The target is a DUF4279 domain-containing protein from Paenibacillus: MKKTNVMVEFIITGDELNPNMVTEKLEMIPHHNWLKGDAIPGKSLTRKDSCWIISTGYEESLDINEQLEKMINRLSKKTNVLKEIKAMYNLDFLFAIIVNVENNEKPSMYFDSRFIEFTNDIKSEFYIDLYIY

The starting binder is an antibody Fv: VH: EVQLQESGPSLVKPSQTLSLTCSVTGDSVEDFLSSWIRKFPGNKLEYMGYIADGDGTIYHPSLKSRISITRDTSKNQYYLQLNSVTTEDTATYYCASTARGVWGAGTTVTVSS VL: DIVLTQSPATLSVTPGDSVSLSCRASQSIRDALHWYQQKSHESPRLLIKYATQRVSGIPSRFSGSGSGTDFTLSINSVETEDFGMYFCQQSYTDDYTFGGGTKLEIK

A model of the two together, with the target as the first chain:
């Protein structure tokens, strides 16, 4: 039986982004990356931006902060590099919080001061994709 | 400042496994992109692969079936294993963080019967 | 599989000359091109990253240019310490590759 689960992704995008530059500067291997103009699998469209993504993967969770903390812990030593490459290459940063609610077991979804301070410091946005089953 | 030093055998027989160690000082091995690169006779360089945060690895496609890069954070070391070596694997092997421009001194490995 | 072609294979010059070394990629690699120097019995030394970004401590006589498929390393007024091998390396694809090298030697 499926349980409520959460995934957090940190996403870097940019028109002129080289994803391997991000990998080298952050010294982190992405879960997904692509270049502007790459074919989108199964579609006749091409990617509009280059992208670099790291992910927690889907985990059973009743508290989104479990996944947010994992992501911030991975990124916390990288703040200066993130600011540098964002300015140099005009990049956008985004946290995607994907929540699958199963059997009416709703997770805690609040944003603590650590998350707020971190996202503000690197000028990152975030969004929540909430799926209720 | 990060310093890297290779260690391992200088002579390996064909069909055996080449095993090398990179000892890291001045930073934690889990905090940088840890690479192996080799230089063949004739001054040709090959980027063999690397291991990064979260133990993700990237390997040169021609080596994928026989290469393994691993690390041990408690010893602050990372490792190369290259299986089924031939005389064509004779080279000077470097550990490096190419993103930081830091290289070990290199160790020459000869594959010969 | 990105092939990097360096030319010339050997470049013979007198100290004080200015030189340009070429690296051509088999497909566009945008700015993901890096330059190394390697002298005999030494480890490679990173000179330029991302086509144009000189590494801290590298003399200003070294400069990089180009993007896409054609890249150049320029050495303005070669010094005796500059003789050795020069390699380009791409990081555009996950399987990083090196060029074949250019030997800079005294005439």
């Amino acid at each position: 039986m499926k349980k409520t689960n959460v995934m957090v992704e940190f996403i870097i995008t940019g028109d002129e982004l080289n994803p391997n530059m991000v990998t080298e500067k952050l010294e982190m291997i992405p879960h997904h990356n692509w270049l502007k103009g790459d074919a989108i699998p199964g579609k006749s469209l091409t990617r509009k931006d280059s992208c670099w993504i790291i992910s927690t993967g889907y985990e059973e969770s009743l508290d989104i902060n479990e996944q947010l903390e994992k992501m911030i812990n991975r990124l916390s030593k990288k703040t200066n590099v993130l600011k540098e490459i964002k300015a140099m290459y005009n990049l956008d940063f985004l946290f995607a919080i994907i929540v699958n609610v199963e059997n009416n077991e709703k997770p805690s979804m609040y944003f603590d001061s650590r998350f707020i301070e971190f996202t503000n410091d690197i000028k990152s946005e975030f969004y929540i994709d909430l799926y209720i089953y | 400042e990060v310093q890297l030093q290779e260690s391992g055998p200088s002579l390996v027989k064909p069909s055996q496994t080449l095993s090398l160690t990179c000892s890291v000082t001045g930073d934690s091995v889990e905090d940088f992109l840890s690479s192996w690169i080799r230089k063949f006779p004739g001054n040709k360089l090959e980027y063999m692969g690397y291991i990064a945060d979260g133990d993700g690895t990237i390997y040169h496609p021609s080596l994928k079936s026989r290469i393994s890069i691993t690390r041990d954070t408690s010893k602050n070391q990372y490792y190369l294993q290259l299986n089924s070596v031939t005389t064509e694997d004779t080279a000077t092997y470097y550990c490096a963080s190419t993103a930081r421009g830091v290289w070990g001194a290199g160790t020459t490995v000869t594959v010969s019967s | 599989d990105i092939v990097l072609t360096q030319s010339p294979a050997t470049l013979s010059v007198t100290p004080g000359d200015s030189v340009s070394l070429s690296c051509r990629a088999s497909q566009s690699i945008r700015d993901a091109l890096h330059w190394y120097q390697q002298k005999s019995h030494e480890s490679p030394r990173l000179l330029i990253k991302y086509a144009t970004q000189r590494v801290s401590g590298i003399p200003s006589r070294f400069s990089g240019s180009g993007s896409g498929t054609d890249f150049t390393l320029s050495i303005n007024s070669v010094e005796t310490e500059d003789f050795g091998m020069y390699f380009c390396q791409q990081s555009y694809t996950d399987d990083y590759t090196f060029g074949g090298g250019t030997k800079l030697e005294i005439k």

Binder residues carry H: for the heavy chain or L: for the light, numbered sequentially along each; target residues have no prefix. The site centres on the helix bearing Asn20, Met21 and Glu24 and the following loop through Glu27 and Ile29. Every structure and outcome here is computed, not measured. Each candidate is built on and compared with the template, the best design so far.

True or false: tyrosine in place of L:Ser91, whose backbone hydrogen-bonds to Asn20 from CDR-L3, would outperform the template? False, it is predicted to bind far worse. No reliable complex emerges, perhaps because the ring cannot fit so near the helix.

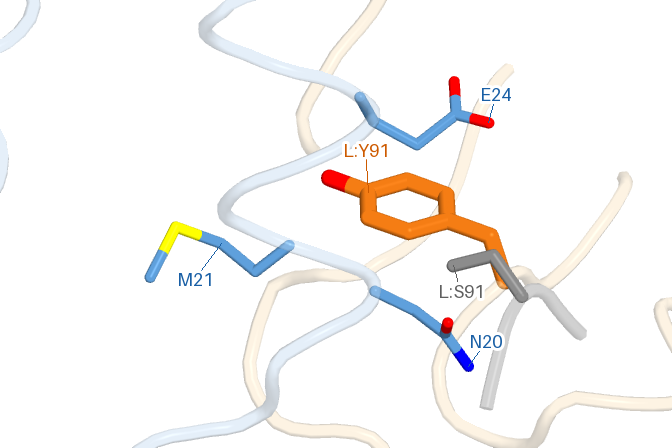
Tyrosine in place of L:Ser91 near Asn20, Met21 and Glu24, with the old side chain gray, the new orange and target residues blue. Here and below, any dashes link polar atoms that lie close in one sampled model; the text goes by what most predictions agree on, which may be fewer bonds.

What comes of asparagine in place of L:Asp94, which grazes Asn20 from the same loop? Predicted binding is essentially unchanged. The amide hydrogen-bonds to Asn20, but H:Asp53 loses its contacts with Glu27 and Met28, possibly offsetting that gain.

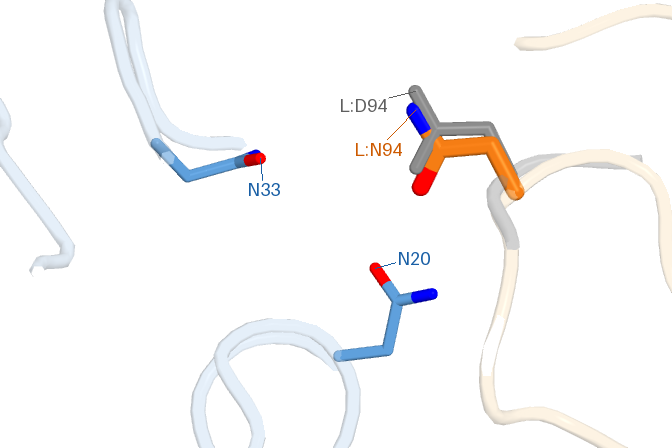
Asparagine in place of L:Asp94, with Asn20 and Asn33.

Is arginine in place of H:Gly56, a CDR-H2 residue that only brushes Ile29, an upgrade? Yes, a predicted upgrade, and it enters the template. The arginine lies against Ile29 and His31 and hydrogen-bonds to the backbone of Ile29 and Pro30. Its reach and hydrogen-bond donors probably suit this loop's exposed carbonyls.

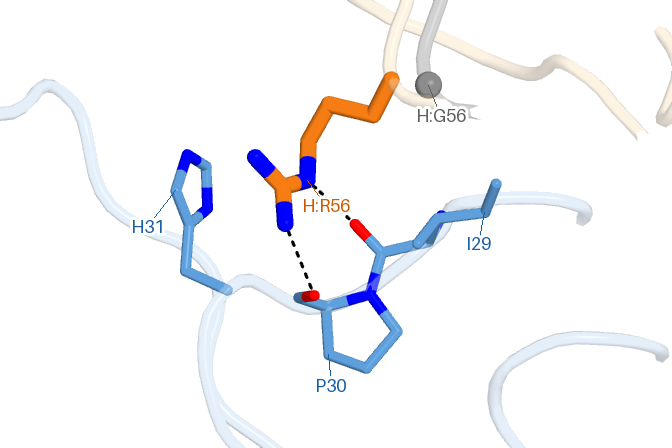
Arginine in place of H:Gly56, with Ile29, Pro30 and His31.

How does the binder fare with methionine in place of both H:Phe32, which skims Glu27, and H:Ile51, which has no lasting target contact? It probably matches the template, which stays. The methionines only graze Glu27 and Ile29 respectively, apparently adding little.

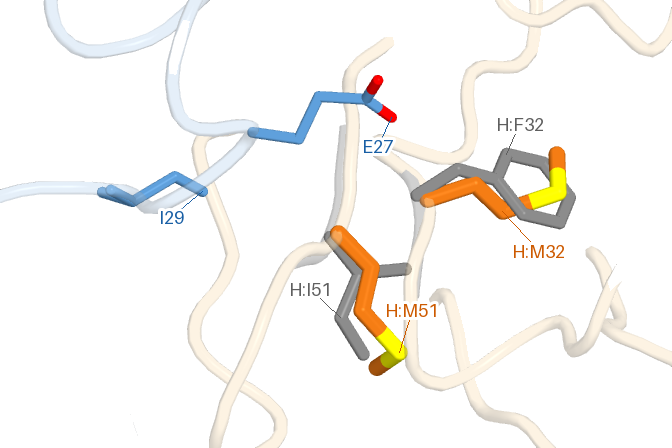
Methionine in place of H:Phe32 and H:Ile51, with Glu27 and Ile29.

True or false: aspartate in place of H:Gly54, which makes no consistent contact from CDR-H2, would outperform the template? True, it is predicted to bind better and is carried forward. The aspartate rests against Arg74 and forms a salt bridge with it. Its negative charge may also ease repulsion from H:Arg56, now close to Arg74.

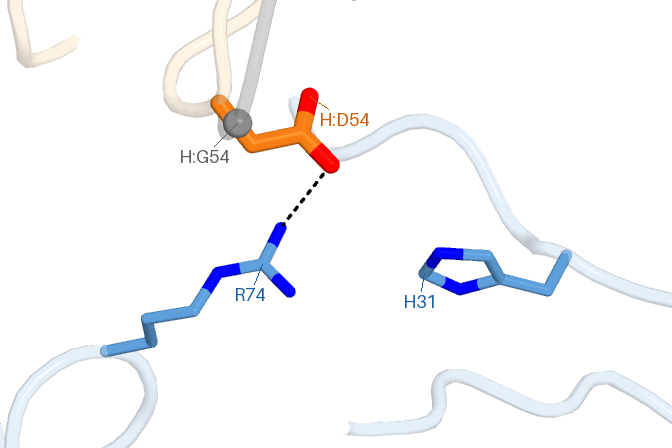
Aspartate in place of H:Gly54, with His31 and Arg74.

What follows from leucine in place of H:Asp54, that new partner of Arg74? Predicted binding is impaired, so aspartate stays. Leucine still lies against Arg74 but cannot form the salt bridge, suggesting that contact alone is no substitute for charge.

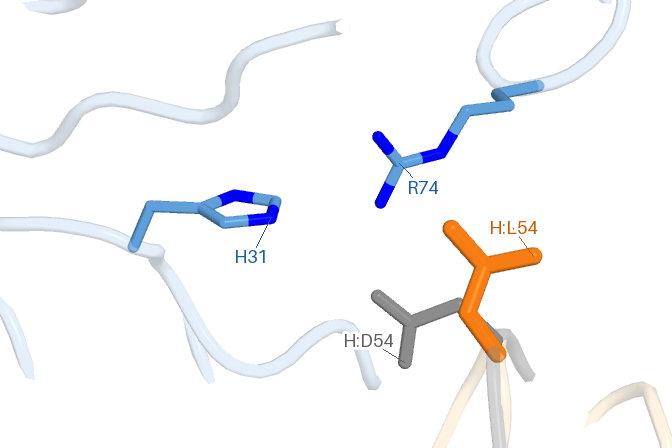
Leucine in place of H:Asp54, with His31 and Arg74.

Is asparagine in place of H:Arg100, which leans on Glu27 from CDR-H3 and forms a salt bridge with it, an upgrade? No, the prediction is a sideways move, and arginine remains. Asparagine hardly reaches Glu27, so this bridge seems dispensable, perhaps because water competes for the charges.

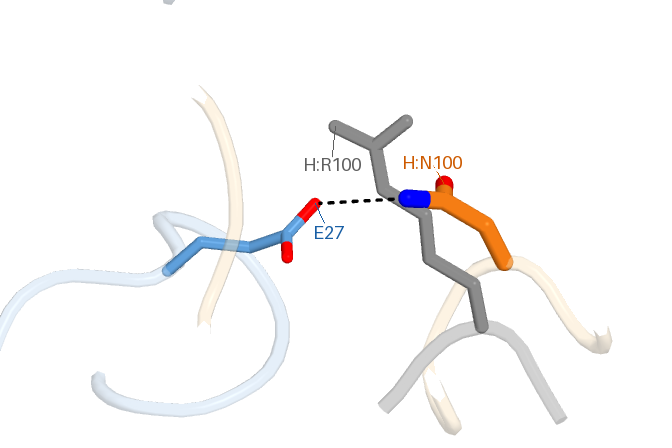
Asparagine in place of H:Arg100, with Glu27.

What is the effect of leucine in place of H:Ala52, which sits against Ile29 in CDR-H2? It probably underperforms the template by a wide margin. The model finds no convincing way to dock it. Leucine could suit Ile29 chemically, but there is likely too little room.

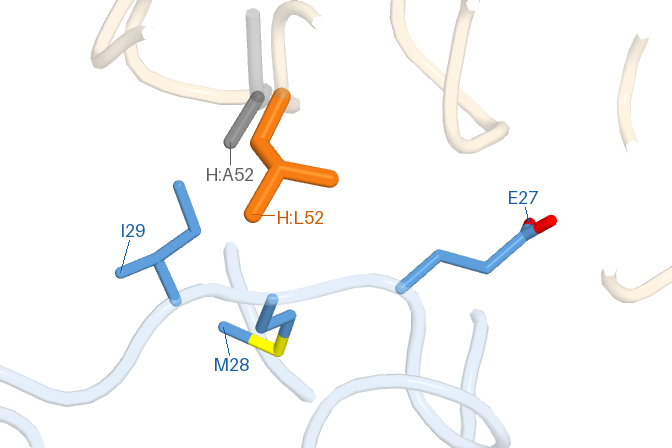
Leucine in place of H:Ala52, with Glu27, Met28 and Ile29.

True or false: asparagine in place of H:Asp54, still paired with Arg74, would outperform the template? False, it is predicted to bind far worse. The similarly shaped but neutral amide only brushes His31 and Arg74. Charge again appears to matter, and asparagine also gives up the packing that leucine kept, which may explain its steeper fall.

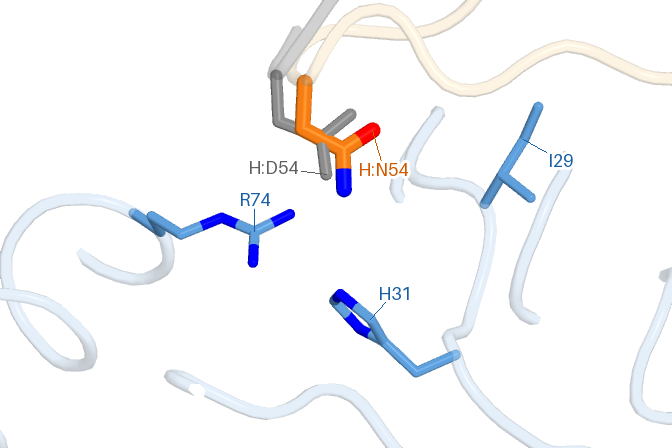
Asparagine in place of H:Asp54, with Ile29, His31 and Arg74.

What happens with lysine in place of H:Glu30, in glancing contact with Lys77 from CDR-H1? Predicted binding is about the same, and the template stands. The lysine makes no persistent contact, so this position is probably too peripheral for a charge reversal to count.

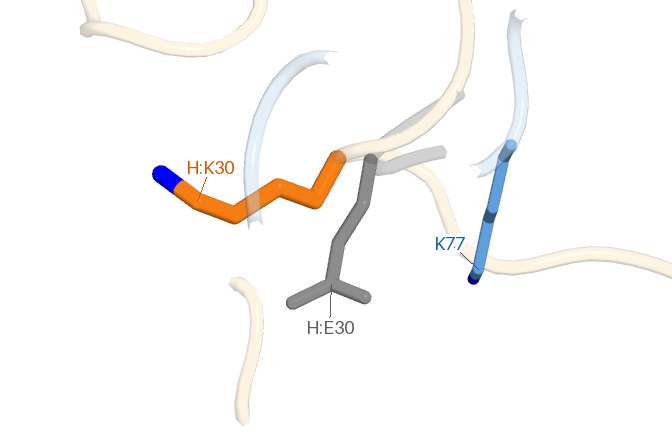
Lysine in place of H:Glu30, with Lys77.

Two CDR-H2 changes come together: glutamate in place of H:Asp53, by now salt-bridged to Arg74, and threonine in place of H:Ile58, which grazes Ile29. Is this an upgrade? No, it is a predicted downgrade. Both contacts persist and the light chain gains others, but H:Asp54 stops packing against Arg74. The longer acid may disturb that arrangement, though neither change can be blamed alone.

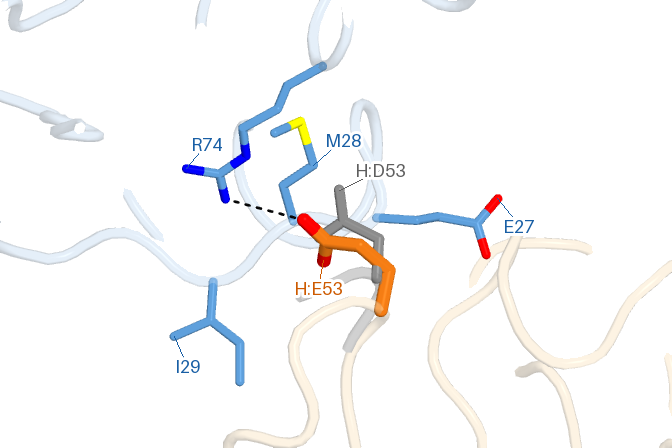
Glutamate in place of H:Asp53, with Glu27, Met28, Ile29 and Arg74.

How does proline in place of L:Arg30, which skims Leu35 and Lys36 from CDR-L1, compare? It probably matches the template and is not adopted. Proline has no regular contact with the target, suggesting that the arginine contributes little.

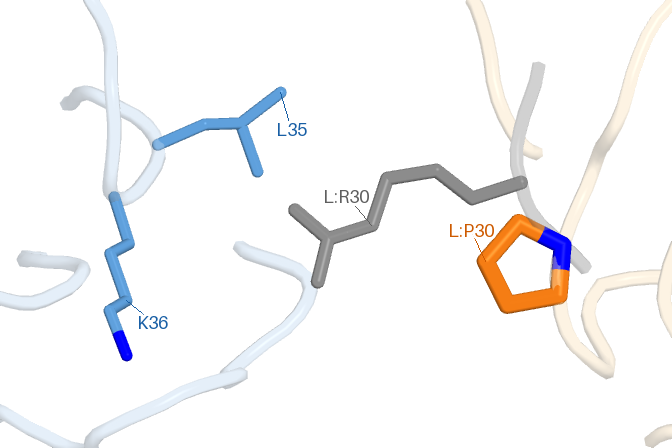
Proline in place of L:Arg30, with Leu35 and Lys36.

Now take glutamine in place of that same L:Arg30, plus isoleucine in place of L:Ala32, which barely reaches Asn18. True or false: the pair would outperform the template? True, predicted binding improves, and both are kept. Glutamine only brushes Asn18, whereas isoleucine presses against it, and L:Tyr50 gains contact with Lys25. The branched side chain plausibly fills a gap, but its contribution is not isolated.

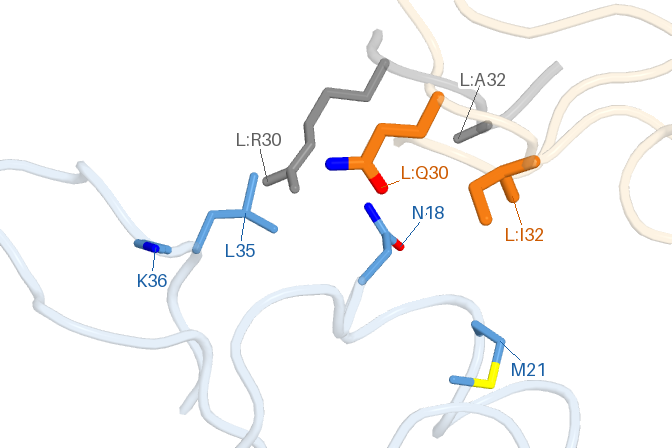
Glutamine in place of L:Arg30 and isoleucine in place of L:Ala32, with Asn18, Met21, Leu35 and Lys36.

What results from leucine in place of H:Phe32, which skims Glu27, together with glycine in place of H:Ala52, which rests on Ile29? Predicted binding improves, and both join the template. The new residues make only faint contact, but their neighbours gain packing: H:Leu33 on Ile29, H:Asp53 on Met28 and H:Asp54 on Arg74. Less bulk may let the loops settle closer, consistent with the leucine result at H:52, although the credit belongs to the pair.

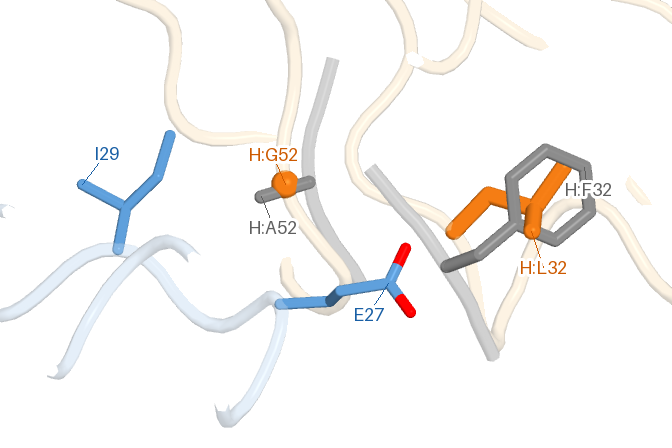
Glycine in place of H:Ala52 and leucine in place of H:Phe32, with Glu27 and Ile29.

H:Leu33 lies against Glu27 and Ile29, with a backbone hydrogen bond to Glu27, and H:Arg100 still pairs with Glu27. Is glutamine in place of H:Leu33, with methionine in place of H:Arg100, an upgrade? No, it is a large predicted downgrade. Glutamine keeps the Glu27 contacts but loses Ile29, methionine forfeits the salt bridge, and H:Arg56 loses a hydrogen bond to His31. Since the bridge seemed dispensable earlier, lost hydrophobic packing is the likelier cause, though these changes are not separated.

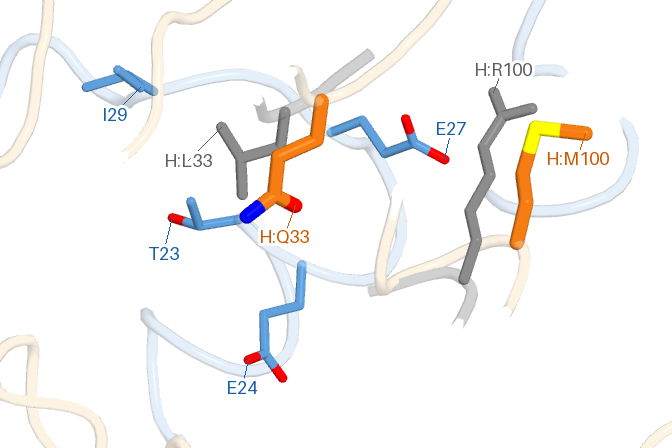
Glutamine in place of H:Leu33 and methionine in place of H:Arg100, with Thr23, Glu24, Glu27 and Ile29.

The best design carries H:Leu32, H:Gly52, H:Asp54, H:Arg56, L:Gln30 and L:Ile32. It is predicted, with a confident interface, to bind far better than the start: VH: EVQLQESGPSLVKPSQTLSLTCSVTGDSVEDLLSSWIRKFPGNKLEYMGYIGDDDRTIYHPSLKSRISITRDTSKNQYYLQLNSVTTEDTATYYCASTARGVWGAGTTVTVSS VL: DIVLTQSPATLSVTPGDSVSLSCRASQSIQDILHWYQQKSHESPRLLIKYATQRVSGIPSRFSGSGSGTDFTLSINSVETEDFGMYFCQQSYTDDYTFGGGTKLEIK

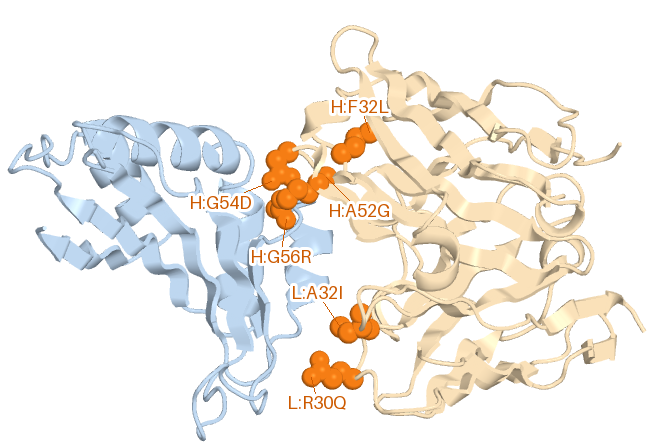
The final complex, with the target pale blue, the binder pale orange and side chains that differ from the start as orange spheres.

For this target, the predictions favor acids facing Arg74, above all aspartate at H:54, and an arginine at H:56 that reaches the backbone of Ile29 and Pro30. Around Ile29 they favor a very small residue at H:52 and, less certainly, hydrophobic leucine at H:33. On the light chain, they favor a compact L:91, with CDR-L3 backbone bonds to Asn20, and probably a branched hydrophobic L:32 against Asn18, while L:Tyr50 stays in contact with Met21 and Glu24. H:30, L:30, L:94 and H:100 each tolerate the single change tried there. The things to avoid, as modelled, are bulk at L:91 or H:52 and loss of the negative charge at H:54.